User: The target is an LXG domain-containing protein from Bacillaceae, possibly just one domain: MIKLEENQHILIKEYQDLLITVEEALEYIVASFDNLEKTEGDRLLLDVFQALSHIASTSEQLSRLFEKESPALEGAFASFQEVAEKAAMLEGNFGDLEKKQAIIREQLYPAYTGWSQRVQQELASYTQS
The starting antibody Fv is: VH: QVQLQESGPGLVKPSETLSLTCTVSGFSIDDAQLHWVRQAPGKGLEWLGVIVDDDGPLYNTPFTSRLTISVDTSKNQFSLKLSSVTAADTAVYYCARLNEEEEGHWGQGTLVTVSS VL: EIVLTQSPDFQSVTPKEKVTITCRASQSEYGPLHWYQQKPDQSPKLLIKHTNELASGIPSRFSGSGSGTDFTLTINSLEAEDAATYYCQQEFLLRVTFGQGTKLEIK

In silico complex, binder last:
């Protein structure tokens, strides 16, 4: 078990909090597709993309941090690339509402949730949370 | 005419639950992003949480174990409950409609004092 | 989590002078940044939205600028009625953060 510096503990905690917040935001966005009273979906999607960019950068940083110490954690952080690929499917499809919604509901949200669960599980077994 | 008004007891004993209601007029609570914000005497603004439309609330992290925000759409009201209060919870409590596309509307605020 | 740090905490200012207040975000380019004015015993009032857009009814002596993590509120010719506490604010993923506030007093 690698010994982390205080700033690395803070980074990981903030990363975990962001993962949970993005999952909650994606749940709202998916629910908004069938509920016209949920009007924040498009605005929230913009925030989610910015958060995914931050998560990508931090995941790469954490992947390098654990590269030699925990192959399971390194692999979990690196697999965010699969989520990023699903988010990239939205490029060129913003004008097609049904295709945008299908990509988010069927591709992005499930990939994110699966990835986030994996990362959180690997972090819990490592940090004695 | 959009209006928000806080109401509730001004004095709460330590360890009890602080309970406030915000009554809204001029718009439907179903169409709004409604926030609770507080300000301790002489201190800055502290965001407590939000309820968006009829979804469950989002809370500021330090308050997740003590804070409950709920809505009653039939009365056009939303409520705050803060459990296990201490003197540190003494503050003016505001309800507010905050939205990027709107100018923002705040209630007048209500002072809640936590004292024996 | 975004932390907004304002500078200065307090400033005593002569009327007609230019005042600059800064707000630094802990992370870059998250959400819109807004400025609020709060006079004693009053609710906060929106002053500047989206970094540089004056809210309705706000005098043109107020202006905002900034990008990335560094934002400023400027009062070009301070008037006595501008004595107040000023807050910057950001929203991100429906969560709101306020700066700690900057109190302006008139000499």
Where is the site?

Reply: It spans two helical stretches, Asp17 to Tyr28 and Arg43 to His54, and the loop between them. Binder residues carry H: (heavy) or L: (light), target residues have no prefix, and numbering is sequential along each chain. All structures and outcomes here are computed, not measured. The template means the best design so far.

User: Does a variant with phenylalanine in place of L:Tyr30 and tryptophan in place of L:Leu93 gain or lose affinity?

Reply: L:Tyr30 grazes Gln50; L:Leu93 nestles against Thr21, Asp47 and Val48. The variant loses predicted affinity. No reliable pose emerges; tryptophan may be too bulky there.

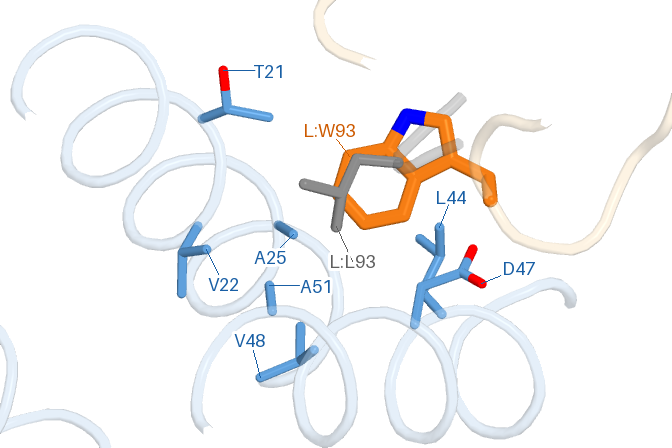
Tryptophan in place of L:Leu93 near Thr21, Asp47 and Val48, with the old side chain gray, the new orange and target residues blue. Here and below, any dashes link polar atoms that lie close in one sampled model; the text counts only contacts that most of the models share.

User: Would arginine in place of H:Leu58 and threonine in place of H:Glu100 bind better or worse?

Reply: H:Leu58 brushes Glu24; H:Glu100 has no steady contact. Predicted binding is far better, and this becomes the template. The pose shifts, but arginine only skims Glu24 and Tyr28, and threonine holds nothing. Contacts don't explain the gain; less negative charge may suit this acidic site.

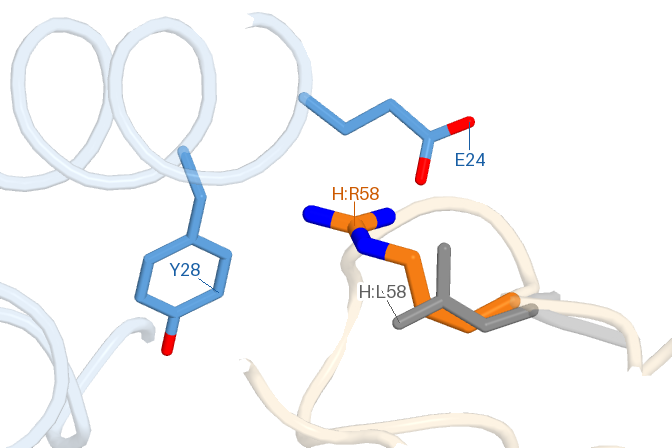
Arginine in place of H:Leu58, near Glu24 and Tyr28.

User: Is complex formation favoured by tyrosine in place of H:Asp53 and serine in place of H:Asp54?

Reply: H:Asp53 hydrogen-bonds to Tyr28 and Thr39's backbone; H:Asp54 bonds to Asn35 and salt-bridges Lys38. Formation is strongly disfavoured in the prediction. Neither replacement makes steady contact, and H:Asp55 also loses Lys38, suggesting these acids secure the target's loop.

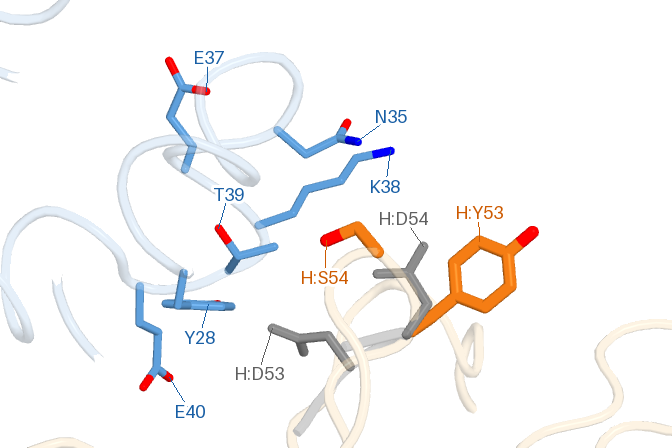
Tyrosine and serine in place of H:Asp53 and H:Asp54, near Tyr28, Asn35 and Lys38.

User: Consider serine in place of H:Asp30 and valine in place of L:Tyr30. Does that raise, lower or preserve binding?

Reply: H:Asp30 grazes Glu37; L:Tyr30 rests on Gln50, with a backbone hydrogen bond. It raises predicted binding, so both edits join the template. Valine keeps that bond, serine still grazes Glu37, and L:Glu29 gains Gln50 and His54. Reduced repulsion near Glu37 may contribute.

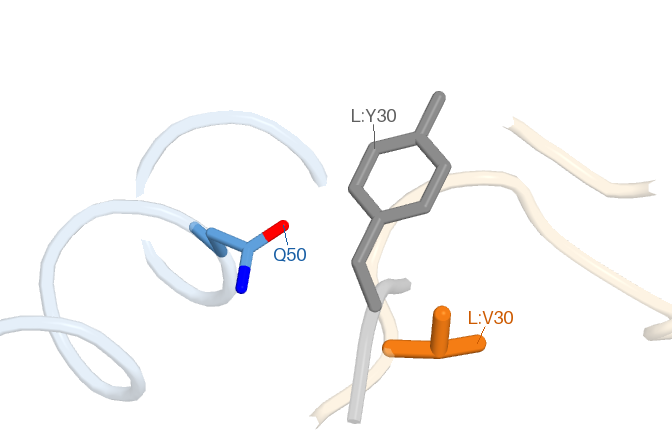
Valine in place of L:Tyr30, beside Gln50.

User: Would serine in place of H:Asp53 and glutamine in place of L:Glu91 make the binder worse or better?

Reply: H:Asp53 contacts Tyr28 and Lys38; L:Glu91 salt-bridges Arg43. Worse, as modelled. Serine disengages and glutamine merely brushes Arg43 and Asp47, losses that apparently outweigh new bonds elsewhere.

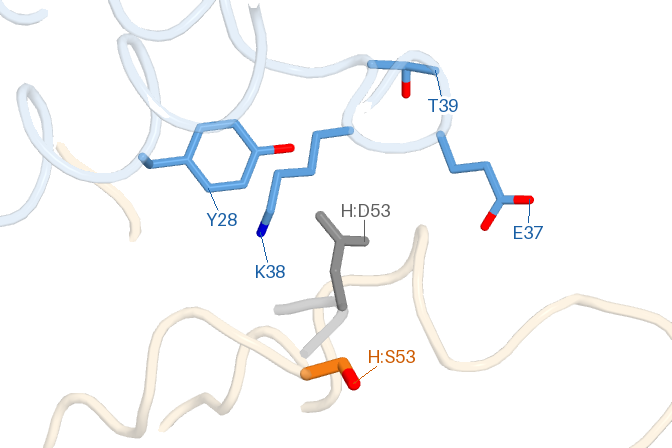
Serine in place of H:Asp53, near Tyr28 and Lys38.

User: Does binding improve with tryptophan in place of H:Val52 and histidine in place of L:Leu94?

Reply: H:Val52 lies against Tyr28, and L:Leu94 against Leu44. No, predicted binding declines sharply. Histidine touches Tyr28 and Leu44, but tryptophan finds no steady partner and H:Asp53 loses its Tyr28 bond, possibly through crowding.

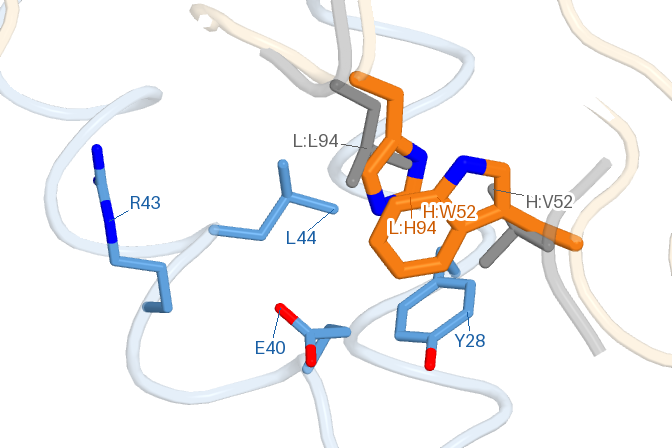
Tryptophan in place of H:Val52 and histidine in place of L:Leu94, near Tyr28 and Leu44.

User: Is affinity gained or lost with histidine in place of H:Ser30 and tyrosine in place of H:Asp55?

Reply: H:Ser30 skims Glu37; H:Asp55 touches Tyr28 and salt-bridges Lys38. Computed affinity drops. In a shifted pose, histidine lacks steady contact and tyrosine meets Tyr28 and Ala31, perhaps a poor exchange for the charge pair.

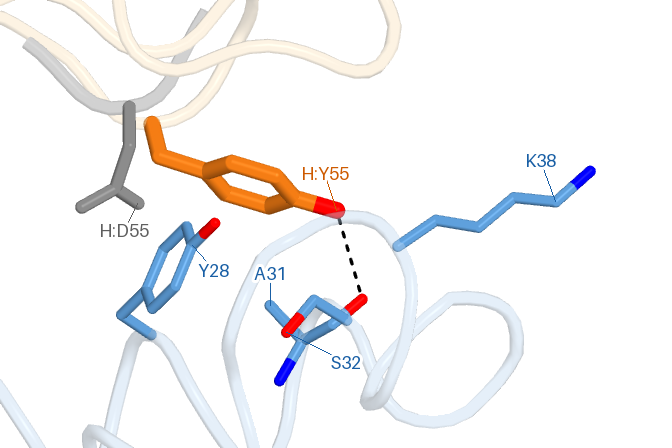
Tyrosine in place of H:Asp55, near Tyr28, Ala31 and Lys38.

User: Would a variant with serines in place of L:Gln27 and L:Glu29 bind better or worse?

Reply: Both original residues touch His54; L:Glu29 also hydrogen-bonds to it and contacts Gln50. It is predicted to bind worse than the template. Only a faint contact between L:Ser29 and Gln50 remains, so serine is probably too short.

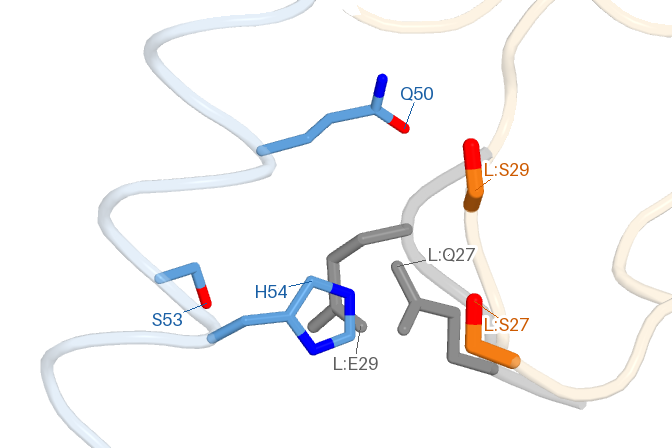
Serines in place of L:Gln27 and L:Glu29, near Gln50 and His54.

User: Do tryptophan in place of L:Glu91 and serine in place of L:Arg95 favour or disfavour the complex?

Reply: L:Glu91 pairs with Arg43; L:Arg95 pairs with Glu24 and touches Thr21. The prediction strongly disfavours it. There is no dependable pose, but removing both salt bridges while adding bulk is a plausible cause.

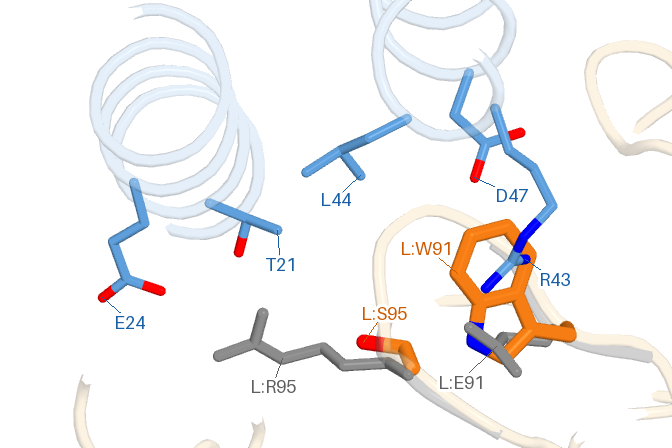
Tryptophan and serine in place of L:Glu91 and L:Arg95, laid onto the earlier pose near Glu24 and Arg43.

User: Consider glutamine in place of H:Ser30 and asparagine in place of L:Phe92. Does binding rise, fall or hold?

Reply: H:Ser30 grazes Glu37; L:Phe92 covers Asp47, Gln50 and Ala51. Predicted binding falls steeply. The pose is uncertain; small, polar asparagine probably cannot replace the ring's broad packing.

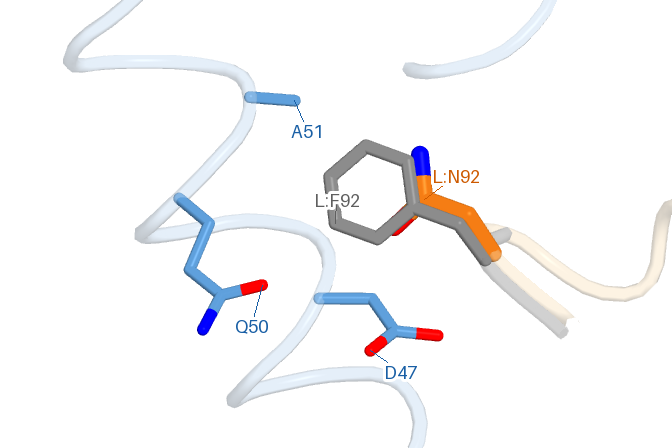
Asparagine in place of L:Phe92, near Asp47, Gln50 and Ala51.

User: Would serine in place of H:Asp54 and glycine in place of H:Asp55 make binding worse or better?

Reply: Both aspartates salt-bridge Lys38. Far worse, by prediction. The pose shifts, serine only brushes Tyr28, Ala31 and Ser32, and glycine grazes Tyr28. Losing negative charge near Lys38 likely loosens this loop's hold.

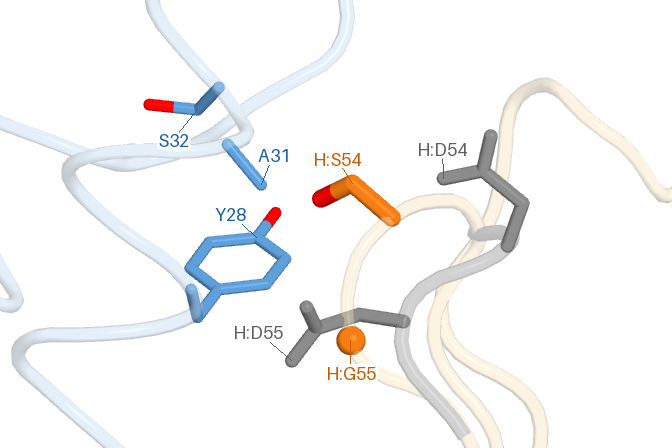
Serine and glycine in place of H:Asp54 and H:Asp55 near Tyr28, Ala31 and Ser32, with the old binder laid onto the new pose.

User: Is binding improved by phenylalanine in place of L:Leu94 and valine in place of L:Arg95?

Reply: L:Leu94 touches Leu44; L:Arg95 engages Thr21 and Glu24. No, modelled binding declines. Phenylalanine reaches Glu24, Ala25 and Leu44, but valine has no steady contact. Arginine's loss may outweigh the added packing, even though H:Arg58 takes over Glu24.

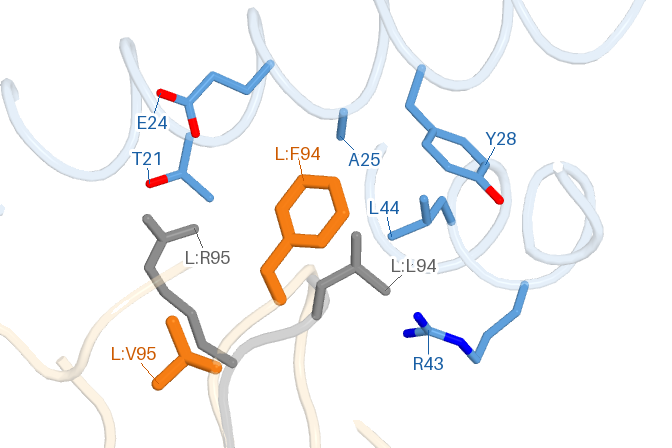
Phenylalanine and valine in place of L:Leu94 and L:Arg95, near Thr21, Glu24 and Leu44.

User: Does a variant with leucine in place of H:Gln33 and alanine in place of H:Gly56 lose or gain affinity?

Reply: H:Gln33 hydrogen-bonds to Glu40; H:Gly56 has no steady partner. It gains predicted affinity and becomes the template. Leucine sits against Tyr28 and Glu40, and alanine against Glu24. The pose shifts: H:Ser30 bonds to Lys38 and H:Asp31 to Asn35, while H:Asp53 loses its Tyr28 bond and H:Asp55 its salt bridge. Added nonpolar packing may help repay those losses.

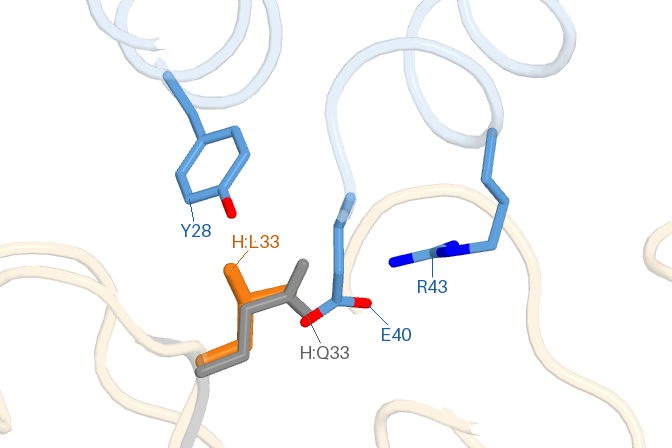
Leucine in place of H:Gln33 near Tyr28 and Glu40, with the old binder laid onto the new pose.

User: Would serine in place of H:Asp31 and tyrosine in place of H:Asp53 bind better or worse?

Reply: H:Asp31 contacts Asn35 and Glu37; H:Asp53 now salt-bridges Lys38, though close to Glu27. Expected binding is far worse. The pose moves, serine just grazes Glu37, and tyrosine makes a backbone hydrogen bond with Lys38, apparently no substitute for the aspartates' interactions.

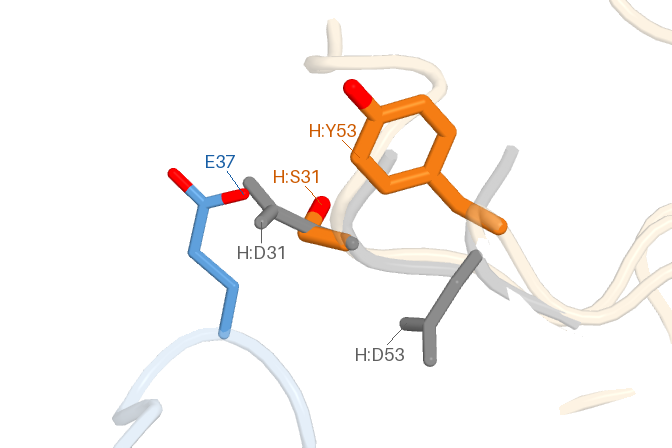
Serine and tyrosine in place of H:Asp31 and H:Asp53, shown with Glu37 and the old binder laid onto the new pose.

User: Is the complex favoured or disfavoured by phenylalanine in place of H:Arg58 and tyrosine in place of L:Glu91?

Reply: H:Arg58 salt-bridges Asp17 and contacts Ile20 and Thr21; L:Glu91 pairs with Arg43 but lies near Glu40. Neither; predicted formation is about the same, and the template stays. Phenylalanine covers Ile20, Thr21 and Glu24, and tyrosine leans on Arg43. Packing and reduced repulsion may offset the lost salt bridges.

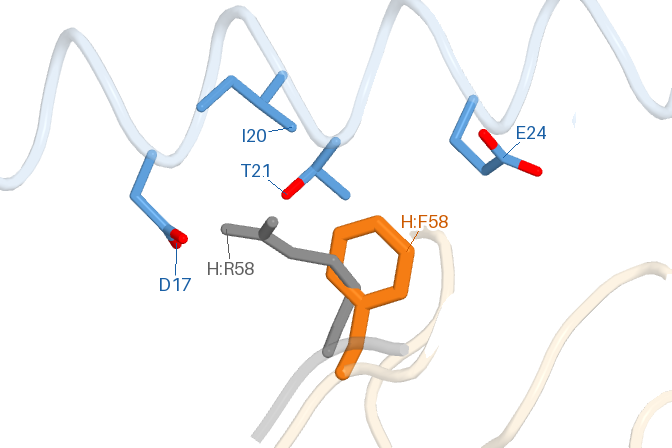
Phenylalanine in place of H:Arg58, near Asp17, Ile20, Thr21 and Glu24.

User: Consider leucine in place of L:Glu29 and aspartate in place of L:Glu91. Is binding raised, lowered or preserved?

Reply: L:Glu29 now only skims Gln50 and His54; L:Glu91 both packs and pairs with Arg43. Predicted binding is lowered. Leucine makes no steady contact. Aspartate keeps the salt bridge and the unfavourable neighbour Glu40 but loses the packing, perhaps because it is shorter.

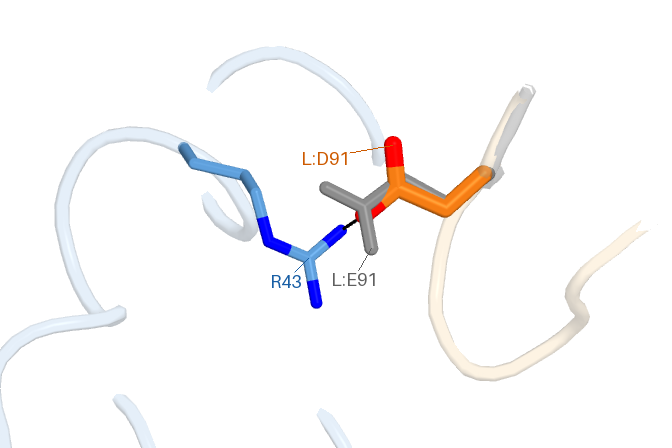
Aspartate in place of L:Glu91, beside Arg43.

User: Would isoleucine in place of H:Leu33 and proline in place of L:Leu93 make the binder worse or better?

Reply: H:Leu33 touches Tyr28 and Glu40; L:Leu93 contacts Thr21, Asp47 and Val48, with backbone hydrogen bonds to Arg43 and Asp47. Far worse, as computed. Isoleucine keeps its partners. Proline touches Asp47, Val48 and Ala51 but loses those bonds, so its rigid backbone and missing amide hydrogen are plausible causes.

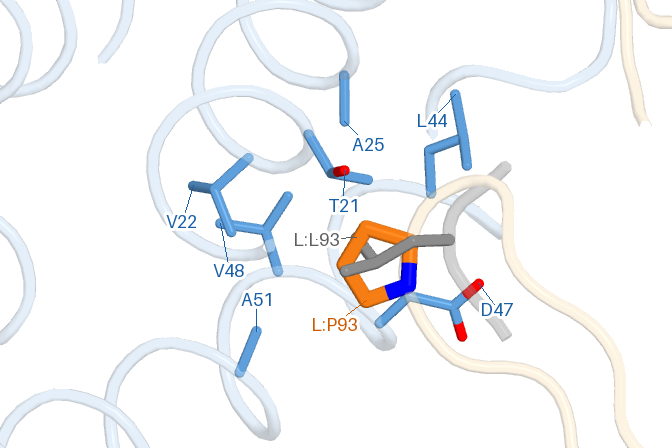
Proline in place of L:Leu93, near Thr21, Asp47, Val48 and Ala51.

User: Which design is best overall, and what does this target want?

Reply: The best carries H:Ser30, H:Leu33, H:Ala56, H:Arg58, H:Thr100 and L:Val30: VH: QVQLQESGPGLVKPSETLSLTCTVSGFSISDALLHWVRQAPGKGLEWLGVIVDDDAPRYNTPFTSRLTISVDTSKNQFSLKLSSVTAADTAVYYCARLNTEEEGHWGQGTLVTVSS VL: EIVLTQSPDFQSVTPKEKVTITCRASQSEVGPLHWYQQKPDQSPKLLIKHTNELASGIPSRFSGSGSGTDFTLTINSLEAEDAATYYCQQEFLLRVTFGQGTKLEIK
It is predicted to bind far better than the start, with a confidently modelled interface.

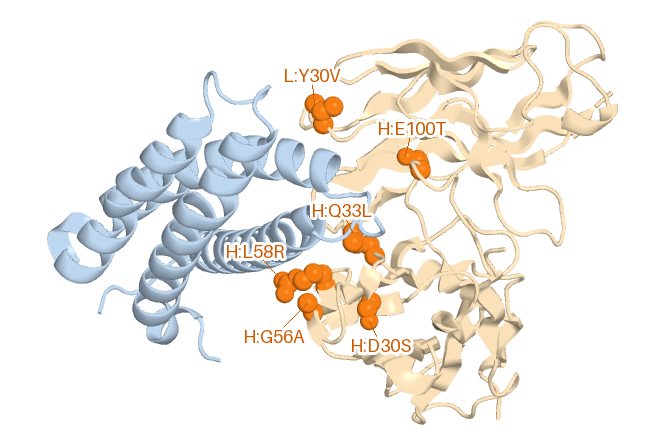
The final complex, with the target pale blue, the binder pale orange and side chains differing from the start as orange spheres.

Edits come in pairs, so individual preferences are inferences. Against the helices, the predictions favour an aromatic ring at L:92 and leucine with its backbone bonds at L:93, flanked by L:Leu94 and positively charged L:Arg95. Around Tyr28 and Glu24, they favour modest nonpolar side chains at H:33, H:52 and H:56. Toward the target's Asn35 and Lys38, they favour serine at H:30 and aspartates at H:31 and H:53 to H:55. H:Arg58 and L:Glu91 complement Asp17 and Arg43, although an aromatic pair does about as well.

The predictions argue against stripping those aspartates, putting tryptophan at H:52 or L:93, putting proline at L:93, or shortening the polar side chains at L:27 and L:29 that face His54.